# Reshaping a minibinder against a threonyl-tRNA synthetase editing domain

The surface this binder covered was mostly beta strand, bordered by loops, with charged side chains lying close to aromatic and aliphatic ones. It belonged to a bacterial threonyl-tRNA synthetase editing domain-containing protein.

The target sequence: MYPLKLLTFLAERFFWEPFSQTLEDAIEMPAADGAEDAVVVFFQIEAKDQQEDVRPKVFKKTLKHIKWLANKKEFNNIVLHSFAHLGGENADSAFAEAFFLELKERLERTGYVVKHTPFGWFSSWELKVYGESLAKVWKDF

The starting minibinder, 65 residues long: MVRVTIDDKGRIYIIVSPDSTLTVIKVDDKVLVFLAKEKGKPFLIYIYKDKDGNWRILRKELEEQ

A model of the two together, with the target as the first chain:
């Protein structure tokens, strides 16, 4: 049993601006970016998710959850945000990046427009969440 | 700075500036609790649904221990 920690929001808007590197080999400072009418996923990829028998299960559950929520509200925009402060021990950055990129590819294959906050950077951010949605769903897989 | 506001349509607005951090403490269908730090100074933010269904915000300063 294998918690990936997810906190999802149905957002009117989510914007972010990188301001400080977190990793020595991070890319050049990315531009600020954002999305409107989006499923915004805050999640922590944990060290235990790196296990070969855990990763496929967590990935599949994450993918299904995001698709279900997006379809329920007819949103086409998805933002993935790594949020290390959900508890537990973080996975290494390369593993986390690979997980996000695969998740992005799979969601885009279905027809969603997918963005992520930049790897290797702390960002400031602004999030406005639809009130009636209560799409503050915590998952502990 | 960590700022949380709720507009007249019940939308929740969260801003986190570079000098601040936000940690999720608890989430369920009626409440979100964050531990916020502004320039290292900690406080809790409760975002909760009252019995009438309206979202409310409570900020609680934490004493140094």
């Amino acid at each position: 049993m294998y918690p990936l920690k997810l906190l999802t929001f149905l957002a009117e808007r989510f914007f972010w601006e990188p301001f400080s590197q977190t990793l020595e080999d991070a890319i050049e400072m990315p531009a600020a970016d954002g999305a409107e009418d989006a499923v915004v996923v805050f999640f922590q990829i944990e060290a235990k998710d790196q296990q070969e028998d855990v990763r496929p299960k967590v990935f599949k559950k994450t993918l299904k959850h995001i698709k279900w929520l997006a379809n329920k509200k007819e949103f086409n925009n998805i933002v993935l945000h790594s949020f290390a402060h959900l508890g537990g021990e973080n996975a290494d950055s390369a593993f986390a990046e690979a997980f996000f990129l695969e998740l992005k590819e799979r969601l885009e294959r279905t027809g969603y427009v997918v963005k992520h906050t930049p790897f290797g950077w702390f960002s400031s951010w602004e999030l406005k969440v639809y009130g009636e949605s209560l799409a503050k769903v915590w998952k502990d897989f | 700075m960590v700022r949380v506001t709720i507009d007249d349509k019940g939308r929740i607005y969260i801003i986190v500036s570079p000098d601040s951090t936000l940690t999720v403490i608890k989430v369920d269908d009626k409440v979100l609790v964050f531990l916020a730090k502004e320039k290292g100074k900690p406080f809790l933010i409760y975002i909760y649904k009252d019995k009438d269904g309206n979202w409310r915000i409570l900020r609680k300063e934490l004493e140094e221990q």

Every structure and binding outcome here came from prediction, not measurement. A script chose the swaps, and each step was built on and compared with the reference, meaning the best design so far.

## Step 1: Lys9Asn

With Lys9Asn, predicted binding stayed about level, and the swap was not kept. The lysine sat in a binder loop with no steady target contact, so there may have been little to lose. The variant could not be placed confidently on the target.

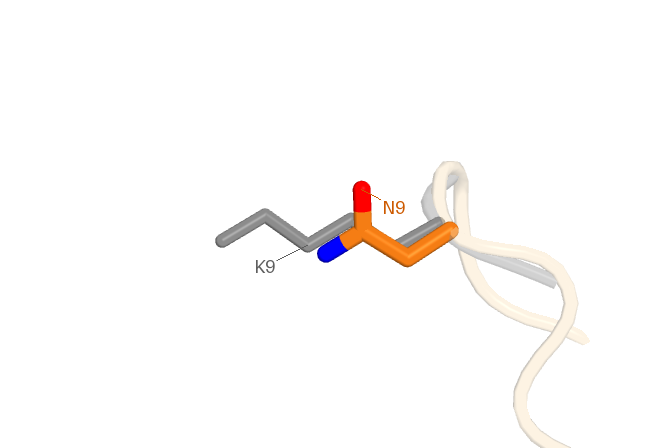
Lys9Asn, old side chain gray and new orange, with no target residue (blue in other close-ups) near enough to draw. These views use one predicted model apiece and draw its polar contacts as dashes; the text follows the consensus of the predictions, so the two can differ.

## Step 2: Tyr13Gln + Leu22Ile + Val24Ala

Tyr13Gln + Leu22Ile + Val24Ala made for a worse predicted binder. Binder Tyr13 had hydrogen-bonded to target Glu126, while Leu22 and Val24, on the binder's third strand, had met the target's aromatic Trp125, Phe83 and Trp138. Poorer nonpolar packing was plausible, but no reliable structure showed it.

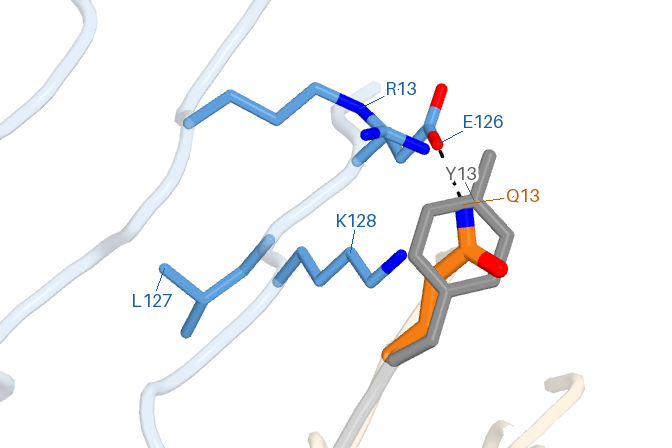
Tyr13Gln with target Arg13, Glu126, Leu127 and Lys128.

## Step 3: Pro18Leu

Per the model, Pro18Leu probably did not alter affinity, and proline stayed. This loop residue had rested against target Phe19 and Ser124. Leucine might have offered a similar nonpolar surface, though its placement was uncertain.

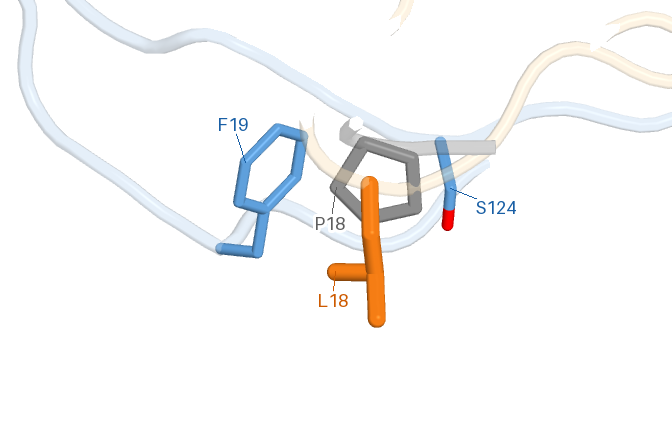
Pro18Leu with target Phe19 and Ser124.

## Step 4: Arg11Gln + Ile14Val + Leu32Ile

Arg11Gln + Ile14Val + Leu32Ile was expected to lower affinity. The swaps removed the charge paired with target Glu12, shortened a side chain touching target Trp125, and reshaped another against target Phe9 and Lys136. With no dependable structure and three simultaneous changes, the cause stayed open.

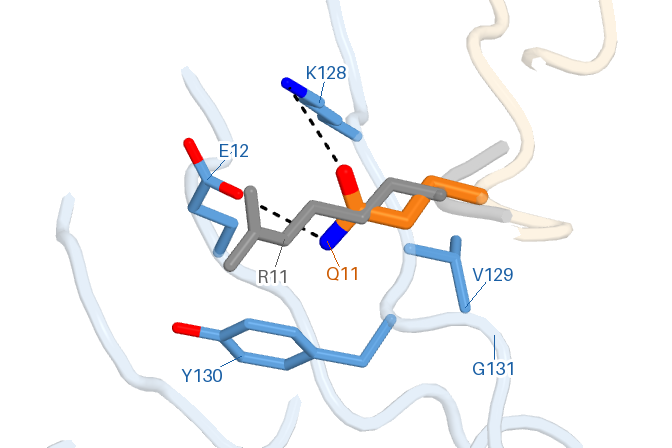
Arg11Gln with target Glu12 and Lys128 through Gly131.

## Step 5: Arg11Ile

Between Arg11Ile and the reference, the predicted advantage went to the reference. Arg11, on the binder's second strand, had formed a salt bridge with target Glu12 while lying near the like charge of target Lys128. A bulky nonpolar group may have suited these charged surroundings poorly, although the variant's position was unresolved.

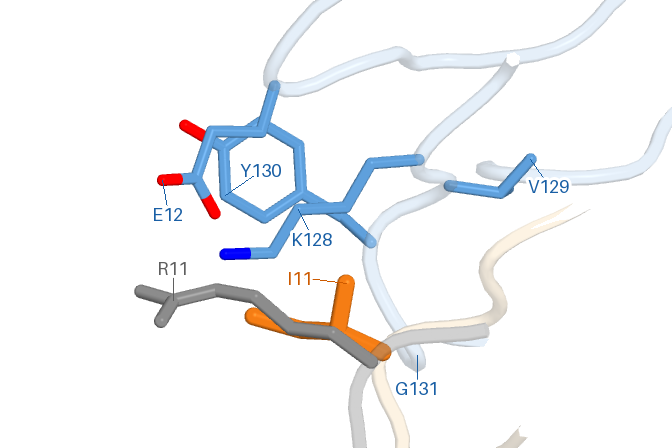
Arg11Ile with target Glu12 and Lys128 through Gly131.

## Step 6: Ile12Ser + Ile15Pro

Given Ile12Ser + Ile15Pro, computed binding dropped. Binder Ile12 had shared a backbone hydrogen bond with target Val129, and binder Ile15 had leaned on target Glu126. Proline lacks a backbone NH and distorts strands, so it may have upset this pairing, but no trustworthy complex emerged.

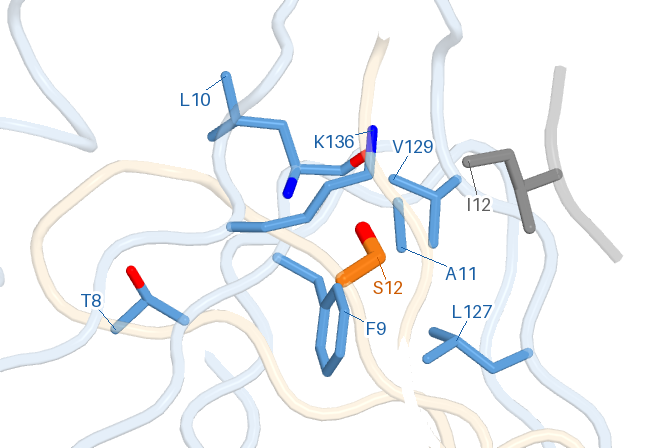
Ile12Ser, overlaid on the earlier design's pose, near target Phe9, Leu127, Val129 and Lys136.

## Step 7: Ile12Val + Leu22Gln + Thr23Ala

Ile12Val + Leu22Gln + Thr23Ala gave a weaker modelled binder, with uncertain geometry. Binder position 12, opposite target Val129, shrank, position 22 turned polar beside target Trp125, and position 23 lost the threonine that had touched target His85. Any of these could have loosened the packing.

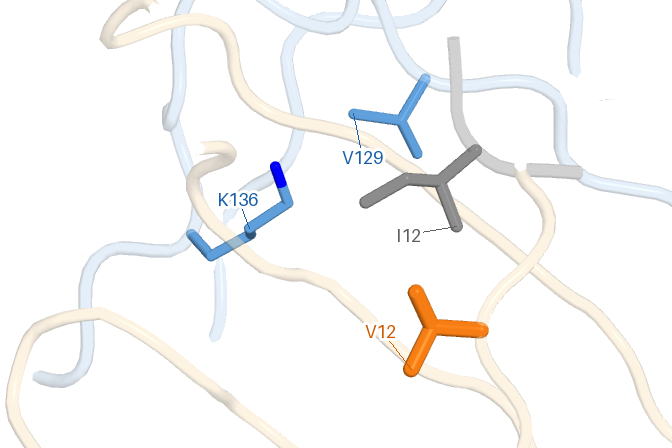
Ile12Val, overlaid on the earlier design's pose, near target Val129 and Lys136.

## Step 8: Ile14Tyr

Ile14Tyr probably left modelled affinity unchanged, and was not kept. Tyrosine preserved the backbone bond to target Leu127 and spread its packing from target Trp125 to Phe9, Leu127 and Val129. Binder Val27 lost target Leu7, however, perhaps offsetting the gain.

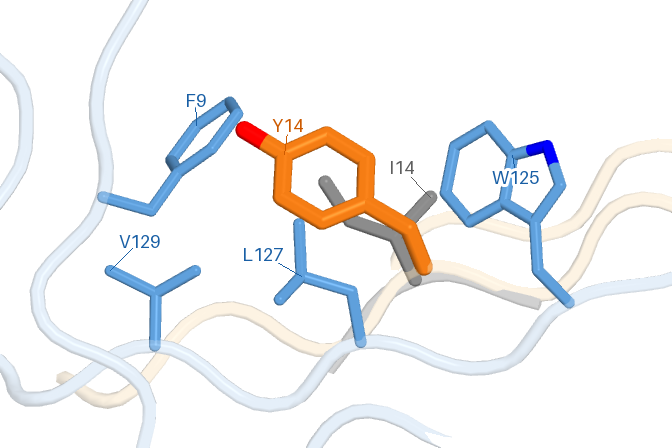
Ile14Tyr with target Phe9, Trp125, Leu127 and Val129.

## Step 9: Val24Phe + Asp29Asn

Val24Phe + Asp29Asn was expected to leave affinity intact, and the reference stood. The new ring retained target Phe83 and Trp138 and added Leu7, which binder Phe34 also reached as binder Val27 let go. This looked like a trade of similar contacts. Binder loop position 29 had no steady partner either way.

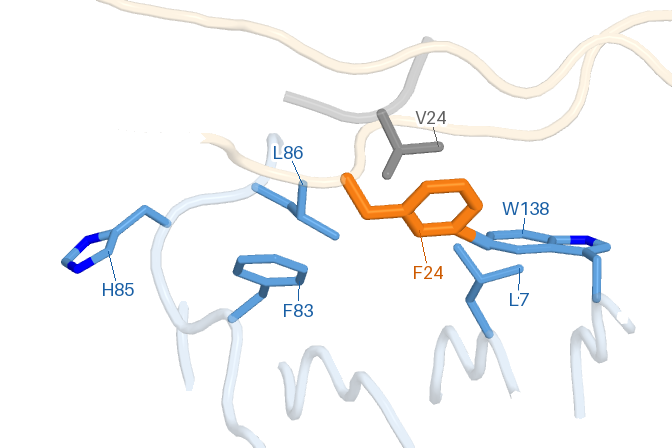
Val24Phe with target Leu7, Phe83, His85, Leu86 and Trp138.

## Step 10: Tyr13Leu

Tyr13Leu against the reference was a predicted tie, so tyrosine stayed. Leucine gave up the hydrogen bond to target Glu126 but still lay against both Glu126 and Lys128, suggesting that the bond was dispensable here.

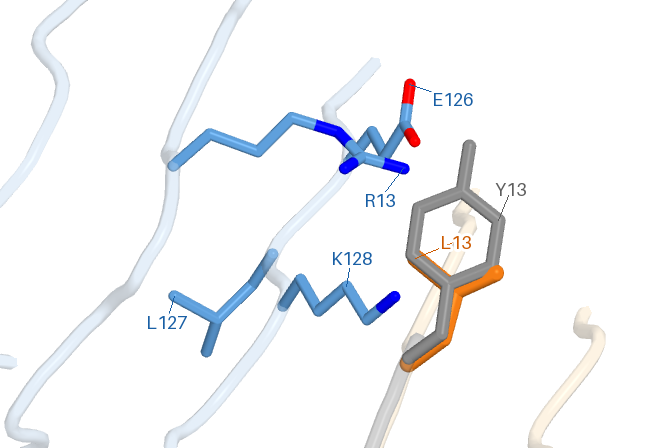
Tyr13Leu with target Arg13, Glu126, Leu127 and Lys128.

## Step 11: Val16Ile + Pro18Glu + Asp28Asn

With Val16Ile + Pro18Glu + Asp28Asn, predicted binding fell. Binder Val16 had paired with target Trp125, binder Pro18 had covered target Phe19, and binder Asp28 had only grazed target Lys136. A charge beside the phenylalanine ring may have been costly, though the variant had no reliable placement.

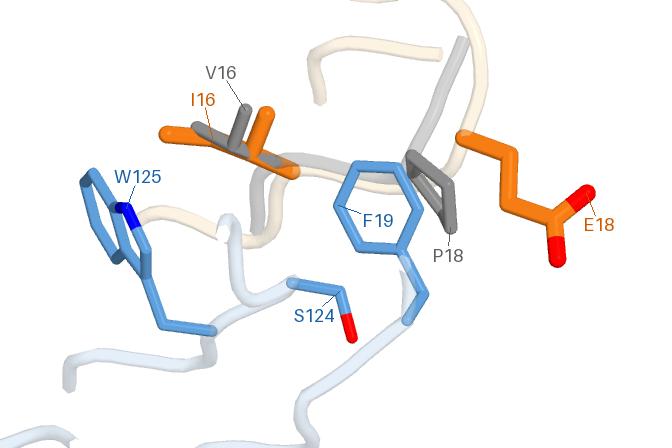
Val16Ile + Pro18Glu, overlaid on the earlier design's pose, near target Phe19, Ser124 and Trp125.

## Step 12: Asp8Pro + Ile12Leu

Asp8Pro + Ile12Leu made for a far better predicted binder, which became the reference. Leucine kept the backbone bond to target Val129 and added packing against target Phe9 and Val129. Binder Gly10 gained a backbone hydrogen bond to target Lys136, while binder Arg11 eased off target Tyr130.

Binder position 8 had no steady contact before or after. Proline may have stiffened its loop, and leucine's more distant branch may have fitted the nonpolar patch better, but neither swap was tested alone.

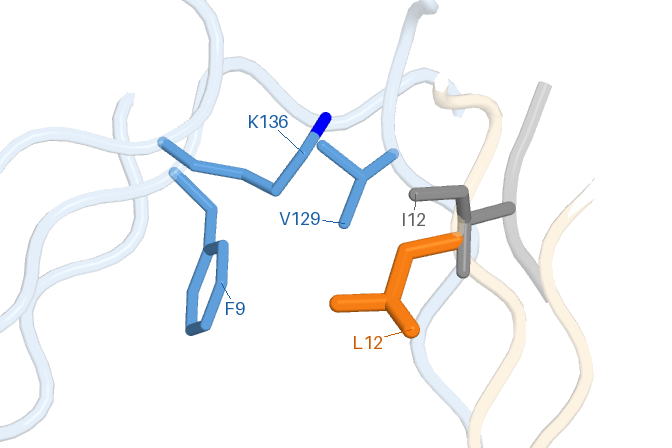
Ile12Leu with target Phe9, Val129 and Lys136.

## Step 13: Arg11Phe + Leu22Met

According to the model, Arg11Phe + Leu22Met probably lowered affinity. Where arginine had by now only brushed the target, phenylalanine pressed against target Glu12, Lys128 and Tyr130. Methionine still met target Trp125. The ring may have disturbed neighbouring residues: binder Gly10 lost its hydrogen bond, binder Leu12 left target Phe9, and binder Tyr13 switched its bond from target Glu126 to Lys128.

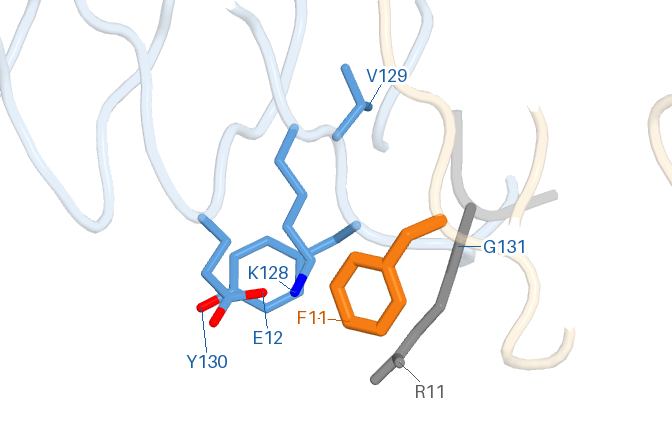
Arg11Phe with target Glu12 and Lys128 through Gly131.

## Step 14: Arg11Gly + Tyr13His + Thr23Ser

Arg11Gly + Tyr13His + Thr23Ser was expected to raise affinity, and all three were carried forward. Glycine only skimmed the target, histidine kept tyrosine's packing and hydrogen bond to target Glu126, and serine exchanged contact with target His85 for a bond to the backbone of target Ala84.

Binder Asp7 gained a salt bridge with target Lys128 and binder Thr21 reached target Phe122, although binder Leu12 lost target Phe9. Removing arginine's charge may have helped near that lysine, but the credit could not be divided.

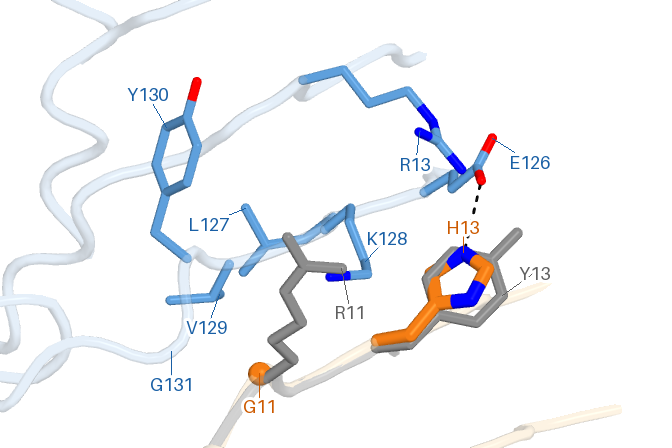
Tyr13His + Arg11Gly with target Arg13 and Glu126 through Gly131.

## Step 15: Leu12Ala + His13Arg + Asp19Ala

Against Leu12Ala + His13Arg + Asp19Ala, the reference held a large predicted advantage. Binder Ala12 still touched target Val129, but with a much smaller side chain. The new arginine formed a salt bridge with target Glu126 yet approached the target's own Arg13, while binder position 19 remained marginal. Reduced burial or charge repulsion could explain the loss, and binder Gly10 and Thr21 also lost contacts.

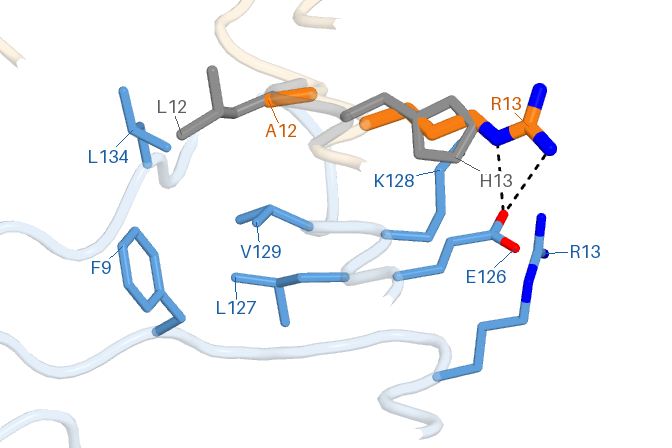
His13Arg + Leu12Ala with target Phe9, Arg13, Glu126, Lys128, Val129 and Leu134.

## Step 16: Leu12Val + Ile14Leu

Given Leu12Val + Ile14Leu, computed binding dropped sharply. Both backbone bonds survived, and binder Leu14 matched isoleucine's contacts with target Trp125 and Leu127. Valine, however, no longer packed against target Val129, and binder Gly10 and Thri21 again lost contacts. This hinted, without proof, that binder position 12 needed leucine's reach.

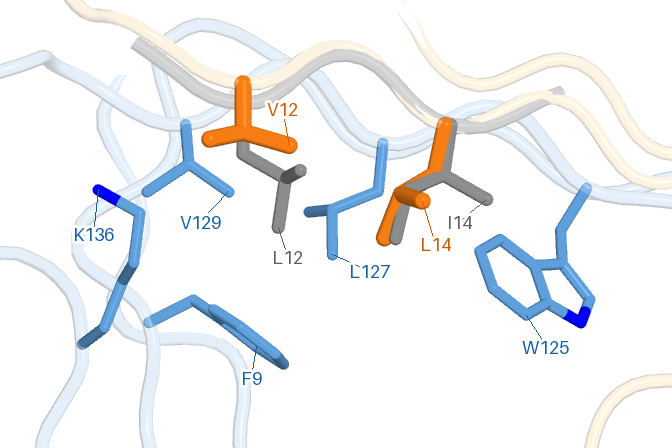
Leu12Val + Ile14Leu with target Phe9, Trp125, Leu127, Val129 and Lys136.

## Step 17: Gly10Asp + Ile15Leu + Leu35Trp

Gly10Asp + Ile15Leu + Leu35Trp produced a far worse predicted binder. The backbone bond from binder position 10 moved from target Lys136 to Lys128, which lost its salt bridge with binder Asp7. Binder positions 15 and 35 still touched target Glu126 and Leu86, respectively. Glycine's backbone freedom may have mattered at the start of the binder's second strand.

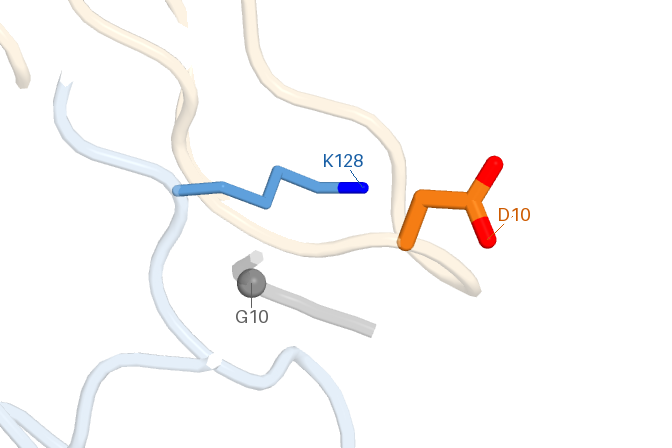
Gly10Asp with target Lys128, the old binder overlaid on the new pose.

## Step 18: Gly10Asn + Val27Ala

Per the model, Gly10Asn + Val27Ala probably lowered affinity greatly. Asparagine lost glycine's bond to target Lys136, and binder Asp7's salt bridge vanished again. Alanine stayed against target Trp138 and gained a backbone bond there, but lost target Leu7. This also fitted a preference for glycine, though the smaller alanine could have contributed.

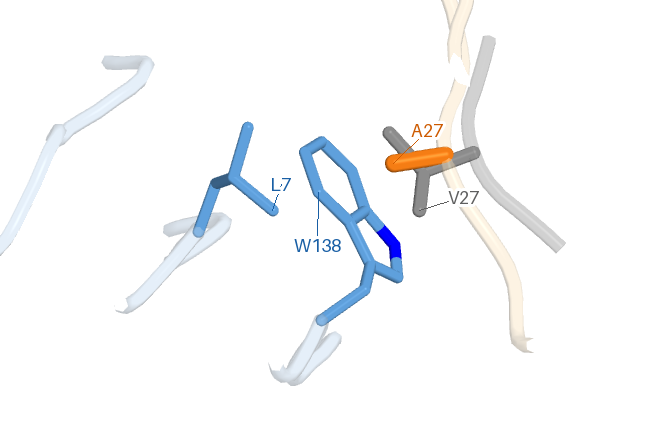
Val27Ala with target Leu7 and Trp138.

## Step 19: Val16Tyr

Val16Tyr was expected to raise affinity, and it was kept. Tyrosine retained valine's backbone bond and packing with target Trp125. Binder Pro18 gained target Phe122 and Ser123, and binder Ser23 met target His85, while binder Gly10, Thr21 and Val24 lost contacts with target Lys136, Phe122 and Phe83, respectively. The larger ring may have seated the neighbouring loop better, and Gly10's hydrogen bond was apparently not essential.

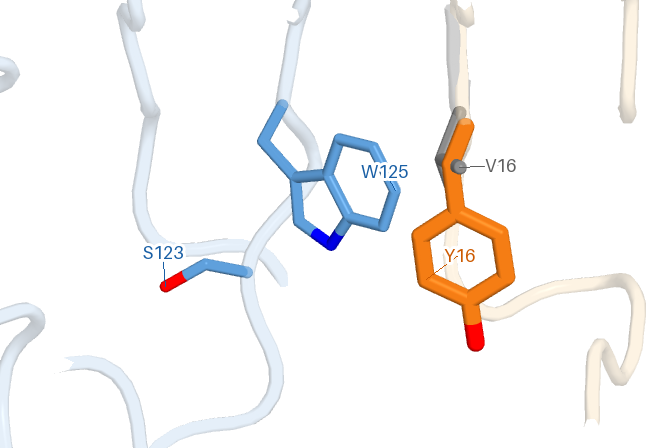
Val16Tyr with target Ser123 and Trp125.

## What this target wanted from a binder

The best design carried Asp8Pro + Arg11Gly + Ile12Leu + Tyr13His + Val16Tyr + Thr23Ser. It was predicted to bind far better than the start, with a confidently modelled interface.

Its sequence: MVRVTIDPKGGLHIIYSPDSTLSVIKVDDKVLVFLAKEKGKPFLIYIYKDKDGNWRILRKELEEQ

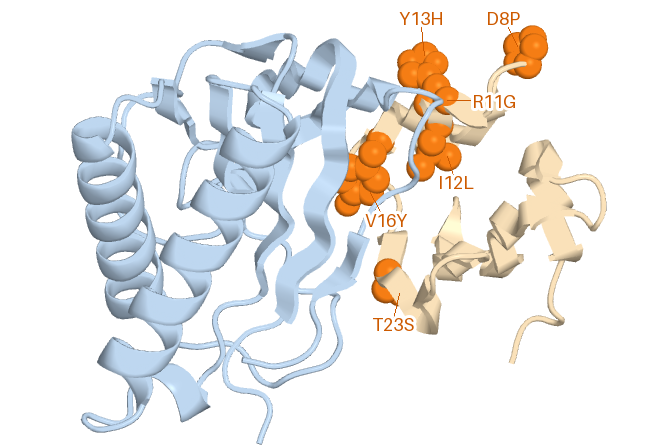
The final complex, target pale blue and binder pale orange, with side chains that differ from the start as orange spheres.

The predictions favored strand pairing, with binder positions 12, 14 and 16 bonded through the backbone to target Val129, Leu127 and Trp125. Leucine did best at binder position 12, isoleucine or tyrosine served at 14, and tyrosine at 16 was the only gain traced to a single swap. Between them, binder His13 and Ile15 lay against target Glu126.

Nonpolar side chains supported that strand: binder Pro18 met target Phe19 and Phe122, binder Leu22, Val24 and Val27 met target Trp125, Leu86 and Val137, and binder Leu12, Leu32, Ile47 and Trp55 gathered around target Leu134. The favored binder also had proline at 8, glycines at 10 and 11, and serine at 23.

The predictions argued against bulky nonpolar residues at binder position 11. Less certainly, since these swaps came in groups, they argued against replacing Gly10, shrinking Leu12, or placing arginine at 13 or proline within the binder's pairing strand.